# Changing a minibinder against an Arcobacter amidase

The target is N-acetylmuramoyl-L-alanine amidase from Arcobacter.

Target sequence: MKRIALVVGHSEKSKGAYNDEMNVHEYYLNEALAKHTLNVMKIEKDLDPFLVYRKNGYSKLPGDINETNPDMIICFHHNASANKTVQGTETLYYHKAERSKEFAKEIQKNLVDVLDFRDRGLKPVDSEDRGGYVLKYTNAPCVLIEPYFISDNDGLIMGAAKQFECASAIAAAVKKVLDS

Starting binder sequence: MKEWEKALKILKDGNSPPTKDFFRKQQEVFDEYERDLAEVESRGDPNSPEAKEEMAAAHKKGLSQKNEVLEAVAE

Modelled complex:
């Protein structure tokens, strides 16, 4: 059994990005996709998924994740831009973490396939970059996914309606890399 | 896909009743899926082949219901 930490980006008290036209907060999309992924991974005999919430704030989040002793970590986020026409899928990983890059590559490929948004590619980052703190200071392979931009109303509707497909895509990607 | 084109025309206003109803129904599908999985887990060994088969069936059901919600908007 491989232990998979599914980390919900942001929190109830600080919900991340907001689409005011559709009245959607990023946190709830992060949580919904993480829960879908949890449920799909439970079908796999070799995966032991569990949710991680940001209970003790962002500064303690890498330590809180590490205490769970996961074999792999996925951080769930959704992008936003002041330019509402920007859309695409991207996956972030710590630039020195080769195993994380392997997971990021397969997850990115599968998400692009099911969402059919622009492939914005893999984003190697360091601790100072957006998302880099959690990616650098976790012990297990770690990726941060940005399936789409919630600032694009059409993309938000399409992405929110594809949560079953996205969850299956993520689960299959993780299984494939773990088995390689 | 013509179903997505039709649906997007209807669902563009997040405050409109059709858009609120769409998201509410999507959430109901997910909630039912979670209940189905919890029931499977409560009945025995969740790692048994039988439990895994029931979980896979619940997933197929949820996916089908999710697609029906989208199709209903486009009709």
């Amino acid at each position: 059994m491989k232990r998979i930490a599914l980390v919900v980006g942001h929190s109830e008290k600080s919900k991340g990005a907001y689409n005011d036209e559709m009245n959607v907060h990023e946190y709830y999309l992060n949580e919904a996709l993480a829960k879908h992924t949890l449920n799909v991974m439970k079908i796999e005999k070799d995966l032991d998924p569990f949710l991680v919430y940001r209970k003790n704030g962002y500064s303690k989040l890498p330590g809180d994740i590490n205490e769970t002793n996961p074999d792999m970590i996925i951080c769930f986020h959704h992008n936003a831009s002041a330019n509402k026409t920007v859309q695409g899928t991207e996956t972030l990983y710590y630039h020195k973490a080769e195993r994380s890059k392997e997971f990021a590559k397969e997850i990115q490929k599968n998400l692009v396939d099911v969402l059919d948004f622009r492939d914005r590619g893999l984003k190697p980052v360091d601790s100072e970059d957006r998302g880099g703190y959690v990616l650098k200071y976790t012990n297990a392979p770690c990726v941060l996914i940005e399936p789409y931009f919630i600032s694009d109303n059409d993309g938000l509707i399409m992405g929110a309606a594809k949560q079953f497909e996205c969850a299956s895509a993520i689960a299959a990607a993780v299984k494939k890399v773990l088995d390689s | 896909m013509k179903e997505w084109e039709k649906a997007l025309k209807i669902l563009k206003d997040g405050n409109s009743p059709p858009t609120k109803d769409f998201f509410r129904k999507q959430q109901e599908v997910f909630d039912e899926y979670e209940r189905d999985l919890a029931e499977v887990e409560s009945r025995g060994d969740p790692n048994s082949p039988e439990a895994k088969e029931e979980m896979a069936a619940a997933h197929k059901k949820g996916l089908s219901q999710k697609n029906e919600v989208l199709e209903a908007v486009a009709e």

All structures and binding effects here come from computation, not measurement.

## Trial 1: L11I, G14Y and M55S

The starting design is the first parent. Its loop residue L11 rests on target I157, nearby G14 grazes target E21 and M22, and M55 in helix 3 lies against target K42. Set against the parent, the variant is a far weaker predicted binder. It has no reliable modelled placement, so the contacts cannot identify a culprit.

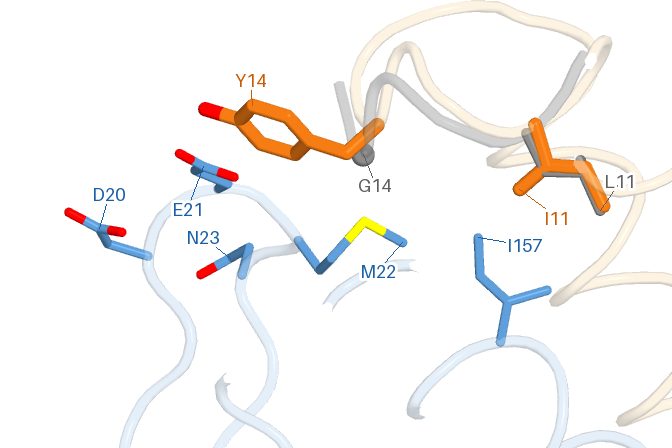
G14Y and L11I near target E21, M22 and I157, with old side chains gray, new ones orange and target residues blue. The close-ups each come from a single predicted structure, whose polar contacts are dashed; the text follows the consensus of the predictions, so the two can differ.

## Trial 2: M55E and H59Q

In binder helix 3, M55 meets target K42, while H59 touches target I43 and F164 and hydrogen-bonds to S168. The variant's predicted affinity decreases sharply, and its position is uncertain. Glutamate might seem a natural partner for lysine, but methionine may serve by covering the lysine's hydrocarbon stem. Losing the histidine ring could also contribute.

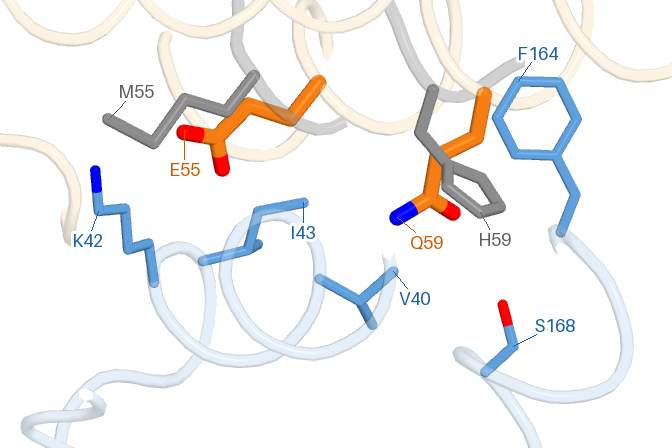
H59Q and M55E beside target K42, I43, F164 and S168.

## Trial 3: L11V, F30L and E41Q

Binder L11 contacts target I157. In helix 2, F30 lies against target K35 and H36, and E41 forms a salt bridge with target K42. With the parent as the baseline, these changes greatly lower predicted affinity. No dependable complex emerges. Shrinking hydrophobic side chains and removing a charge could each be costly.

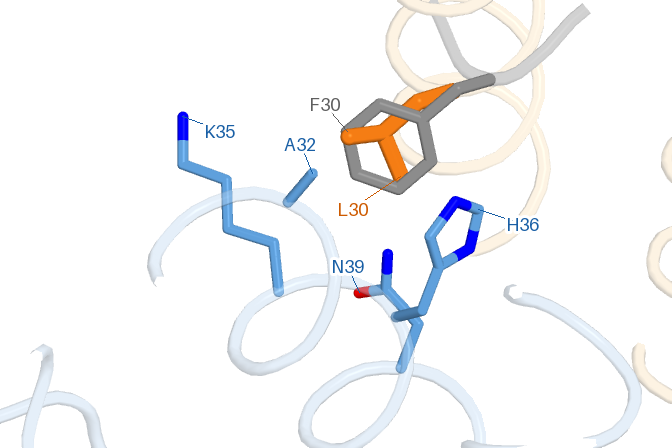
F30L beside target K35 and H36.

## Trial 4: L8V and K66A

L8 in binder helix 1 touches target D154, I157 and M158. K66 in helix 3 contacts target A161 and F164, hydrogen-bonds to the A161 backbone and forms a salt bridge with E165. Predicted affinity sinks below the parent's. V8 keeps leucine's partners, but A66 retains only F164, making the lost polar interactions a plausible cause.

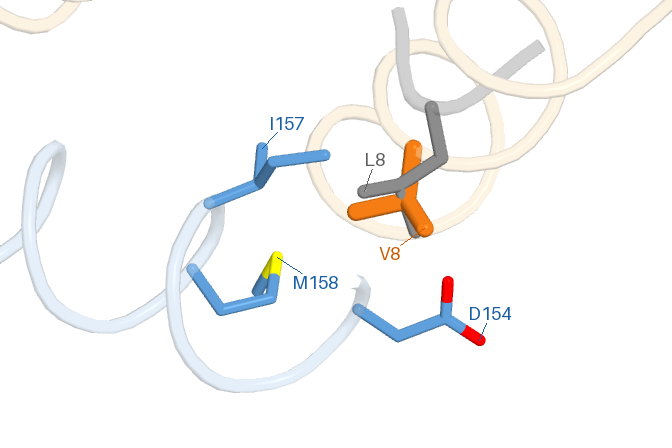
L8V beside target D154, I157 and M158.

## Trial 5: F23L, A58L and G62A

F23 in binder helix 2 sits against target M22 and I157. In helix 3, A58 has no lasting target contact and G62 brushes target F164. These changes make for a worse predicted binder. A62 now meets F164 and L58 stays out of contact, but L23 loses I157 and only skims M22. Binder H59 also loses its bond to target S168. The thinner packing at position 23 may outweigh any gain.

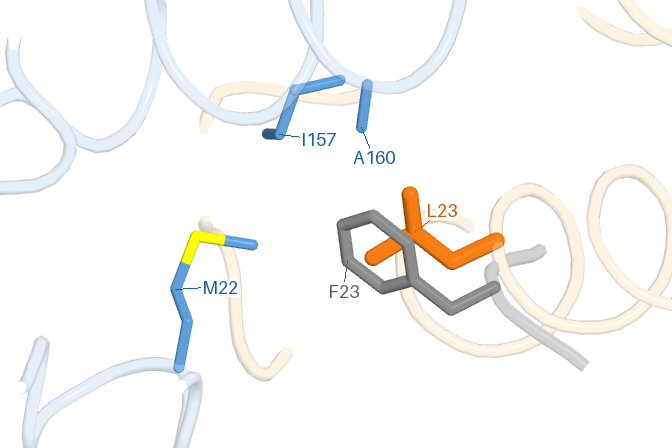
F23L near target M22, I157 and A160.

## Trial 6: F30W, E41D and A56G

Binder F30 contacts target K35 and H36, E41 pairs with target K42, and A56 in helix 3 grazes target I43. The variant's predicted affinity comes out far behind the parent's. D41 keeps the salt bridge and G56 still grazes I43, while W30 trades K35 for target Q163. Binder K52 loses its contact with I43. The larger ring may fit poorly, and glycine may destabilize its helix.

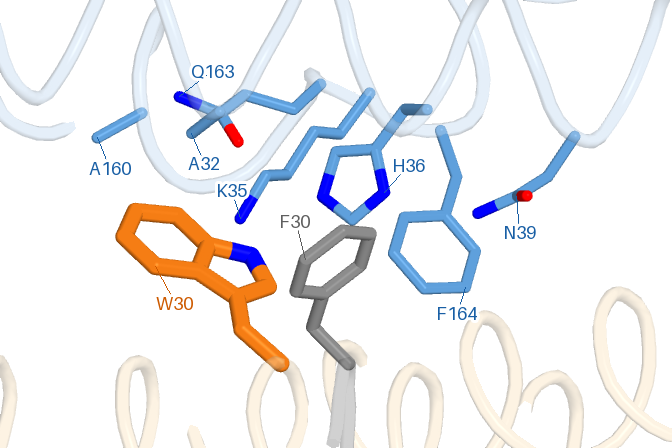
F30W among target K35, H36 and Q163.

## Trial 7: L8F and M55K

Binder L8 lies against target D154, I157 and M158, and M55 against target K42. The variant is predicted to bind much more weakly than the parent, with no trustworthy docked arrangement. Phenylalanine might crowd its site and lysine might repel K42, though neither idea is tested alone.

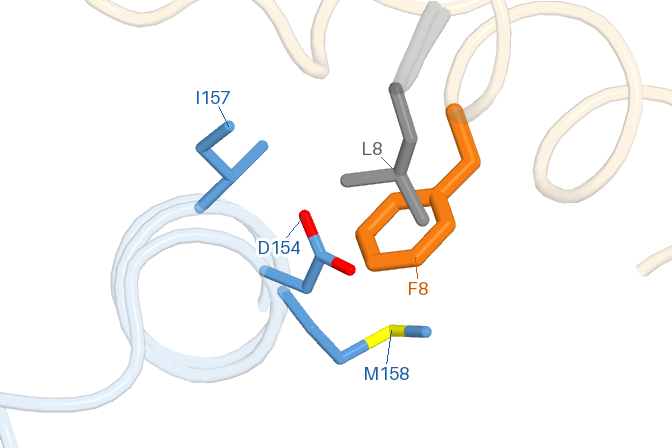
L8F beside target D154, I157 and M158.

## Trial 8: E34N and A56M

E34 in binder helix 2 lightly touches target K35 and N39, as A56 does target I43. Predicted affinity decreases. N34 gains a hydrogen bond to N39, M56 remains marginal, and binder W4 loses target K162. The contacts do not clearly explain the result, but they show that an added hydrogen bond need not improve a design.

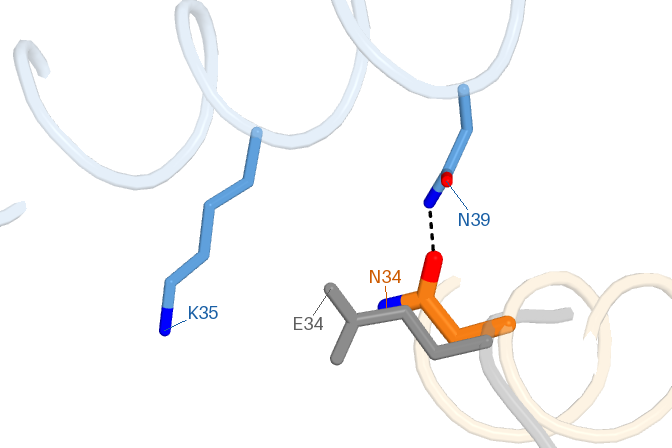
E34N beside target K35 and N39.

## Trial 9: K52Y and M55I

K52 in binder helix 3 hydrogen-bonds to the backbone of target K42 and contacts I43, while M55 rests on K42. These changes lower predicted affinity steeply and leave the binder's placement unresolved. Bulky tyrosine and branched isoleucine may both be poor substitutes for long, flexible side chains here.

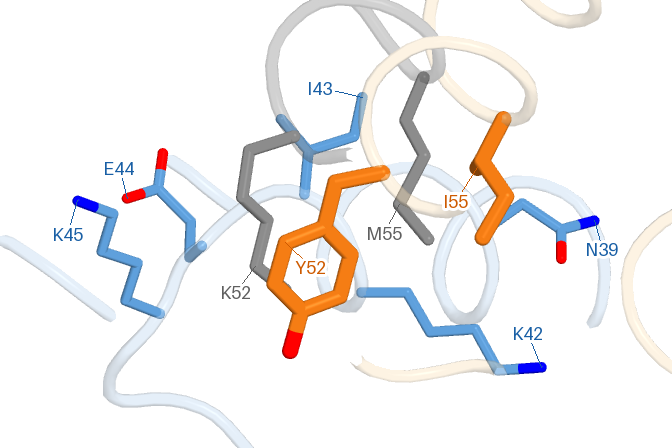
K52Y and M55I near target K42 and I43.

## Trial 10: P17E, Y33W and K66R

In binder helix 2, P17 makes no sustained target contact, and Y33 touches target N39 and F164. K66 contacts target F164 and bonds to the A161 backbone and E165. Predicted affinity rises above the parent's, and this variant becomes the new parent.

W33 keeps tyrosine's partners and adds target H36 and V40. R66 preserves the backbone hydrogen bond and salt bridge, while E17 stays out of contact. Tryptophan's broader ring plausibly fills the space between the target helices better, though its contribution is not isolated.

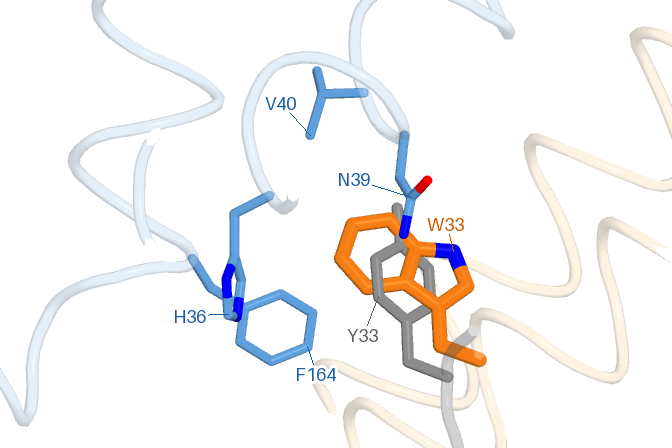
Y33W among target H36, N39, V40 and F164.

## Trial 11: F23R and M55E

In the new parent, binder F23 touches target I157, A160 and A161, and M55 still meets target K42. The changes make for a far worse predicted binder, without a credible bound position. Arginine brings charge to a nonpolar patch, which is probably unfavorable, but M55E also accompanied the large drop in trial 2.

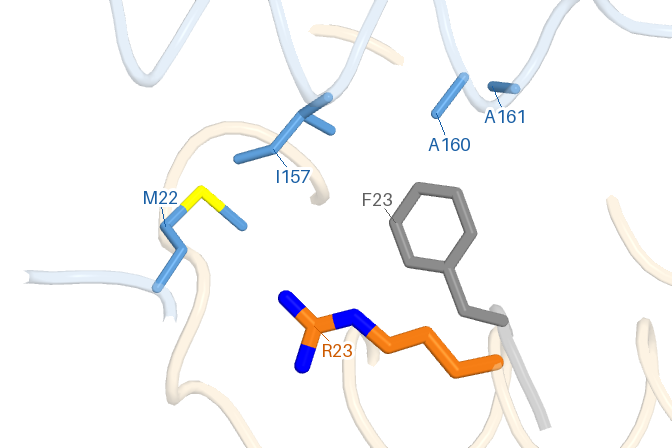
F23R near target I157, A160 and A161, with the variant overlaid on the parent's pose.

## Trial 12: F30E and R66I

Binder F30 lies against target K35 and H36, while R66 touches target F164 and bonds to the A161 backbone and E165. Predicted affinity comes out well behind the parent's. E30 hydrogen-bonds to H36 but loses K35. I66 touches A161 and F164 but cannot make arginine's polar bonds. As with alanine in trial 4, losing those bonds may hurt, here alongside the loss of an aromatic ring.

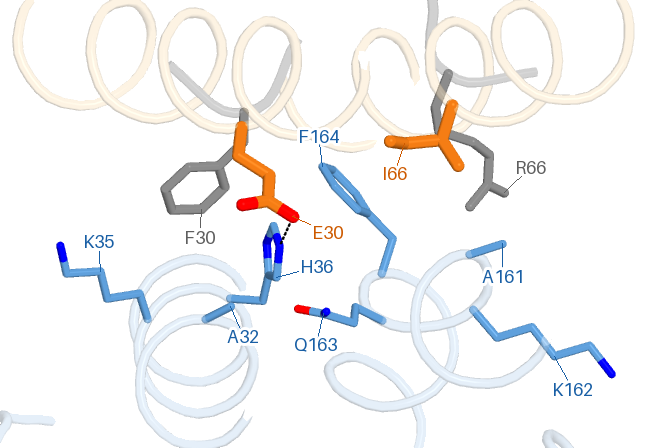
F30E and R66I near target K35, H36, A161 and F164.

## Trial 13: F30Y, K52M and H59F

Binder F30 contacts target K35 and H36, K52 contacts target I43 and bonds to the K42 backbone, and H59 touches target I43 and F164. The variant is a much weaker predicted binder than the parent.

Y30 keeps H36 but leaves K35, reaching target Q163, F164 and the A160 backbone. M52 adds target K45 but loses the backbone bond, and F59 exchanges I43 for target V40. The new contacts seem not to compensate for those surrendered. Tyrosine, like tryptophan and glutamate at position 30, gives up K35, suggesting that phenylalanine fits this spot particularly well.

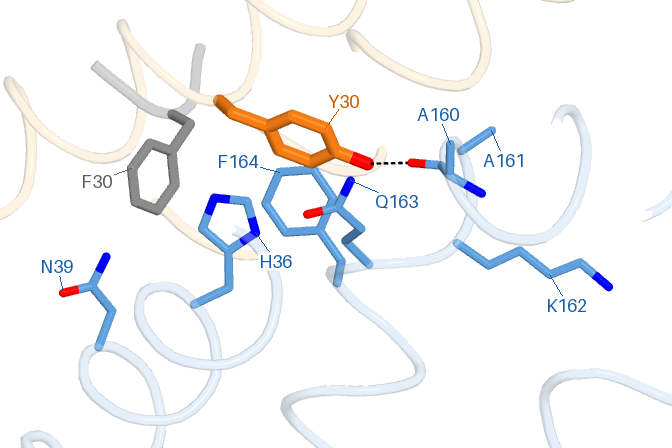
F30Y near target H36, A160, Q163 and F164.

## Trial 14: G62A and L63V

In binder helix 3, G62 only brushes target F164, while L63 rests against it. Predicted affinity increases, and the variant becomes the parent. Both A62 and V63 contact F164, and binder L8 and L11 regain target I157.

Alanine's methyl group may improve packing and steady the helix, with the smaller valine perhaps leaving it room. G62A also appeared in the losing trial 5, so any benefit either depends on its neighbors or was masked there.

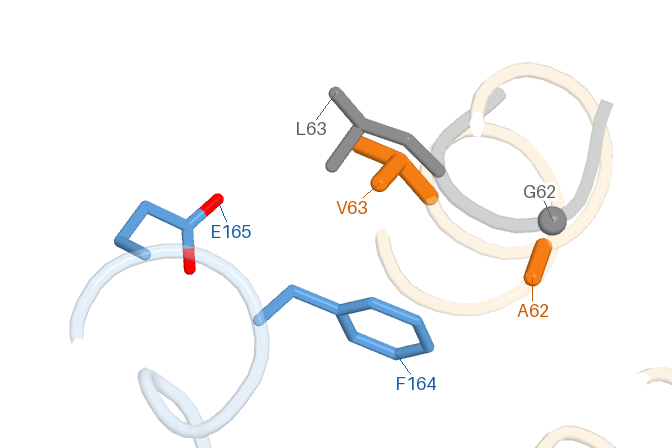
L63V and G62A beside target F164 and E165.

## Trial 15: T19M and A56W

T19 in binder helix 2 skims target M22, and A56 skims target I43. Against the parent, these changes lower predicted affinity. Both larger side chains make fuller contact with those partners, but binder F22 and F23 lose target I157, and binder G14 loses a backbone hydrogen bond to target E21. Added bulk at the edges may shift the binder off more useful contacts.

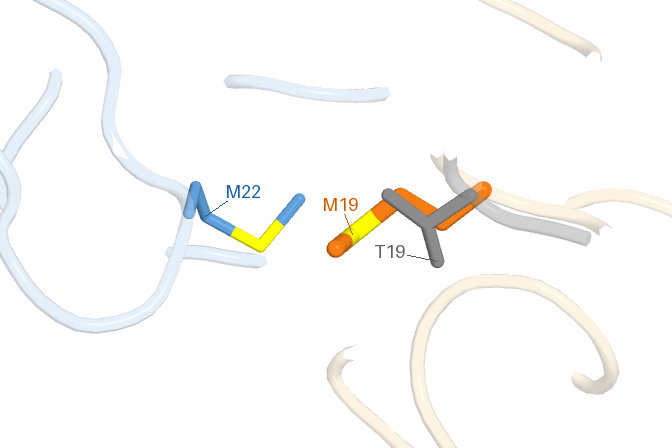
T19M beside target M22.

## The final design

The best design is the trial 14 variant, carrying P17E, Y33W, G62A, L63V and K66R. It is predicted to bind far better than the start, with a confidently modelled interface.

Final sequence: MKEWEKALKILKDGNSEPTKDFFRKQQEVFDEWERDLAEVESRGDPNSPEAKEEMAAAHKKAVSQRNEVLEAVAE

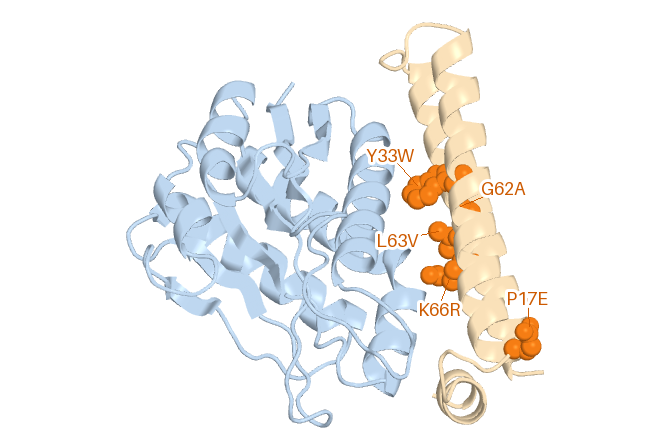
The final complex, with the target pale blue, the binder pale orange and side chains that differ from the start as orange spheres.

## What this target wants

The predictions favor hydrophobic coverage of two target patches. Around target F164, the binder uses V29, a broad W33 that also spans target H36, N39 and V40, the H59 ring, and compact A62 and V63. Around target I157, M158 and A161, it uses W4, L8, L11, F22 and F23. Beside these patches, phenylalanine is favored at binder position 30, against target K35 and H36.

Charged residues secure the edges. The predictions favor a long, positive side chain at binder position 66, reaching target E165 and the A161 backbone. At target K42, they favor keeping binder E41 for the salt bridge, K52 for the backbone bond and M55 for flexible nonpolar contact.

They argue against replacing F23, F30 or M55, making position 66 nonpolar, or adding bulk at positions 19 and 56. Every variant that replaces M55 loses a reliable modelled placement. Because all changes come in groups, these preferences for individual positions remain inferences.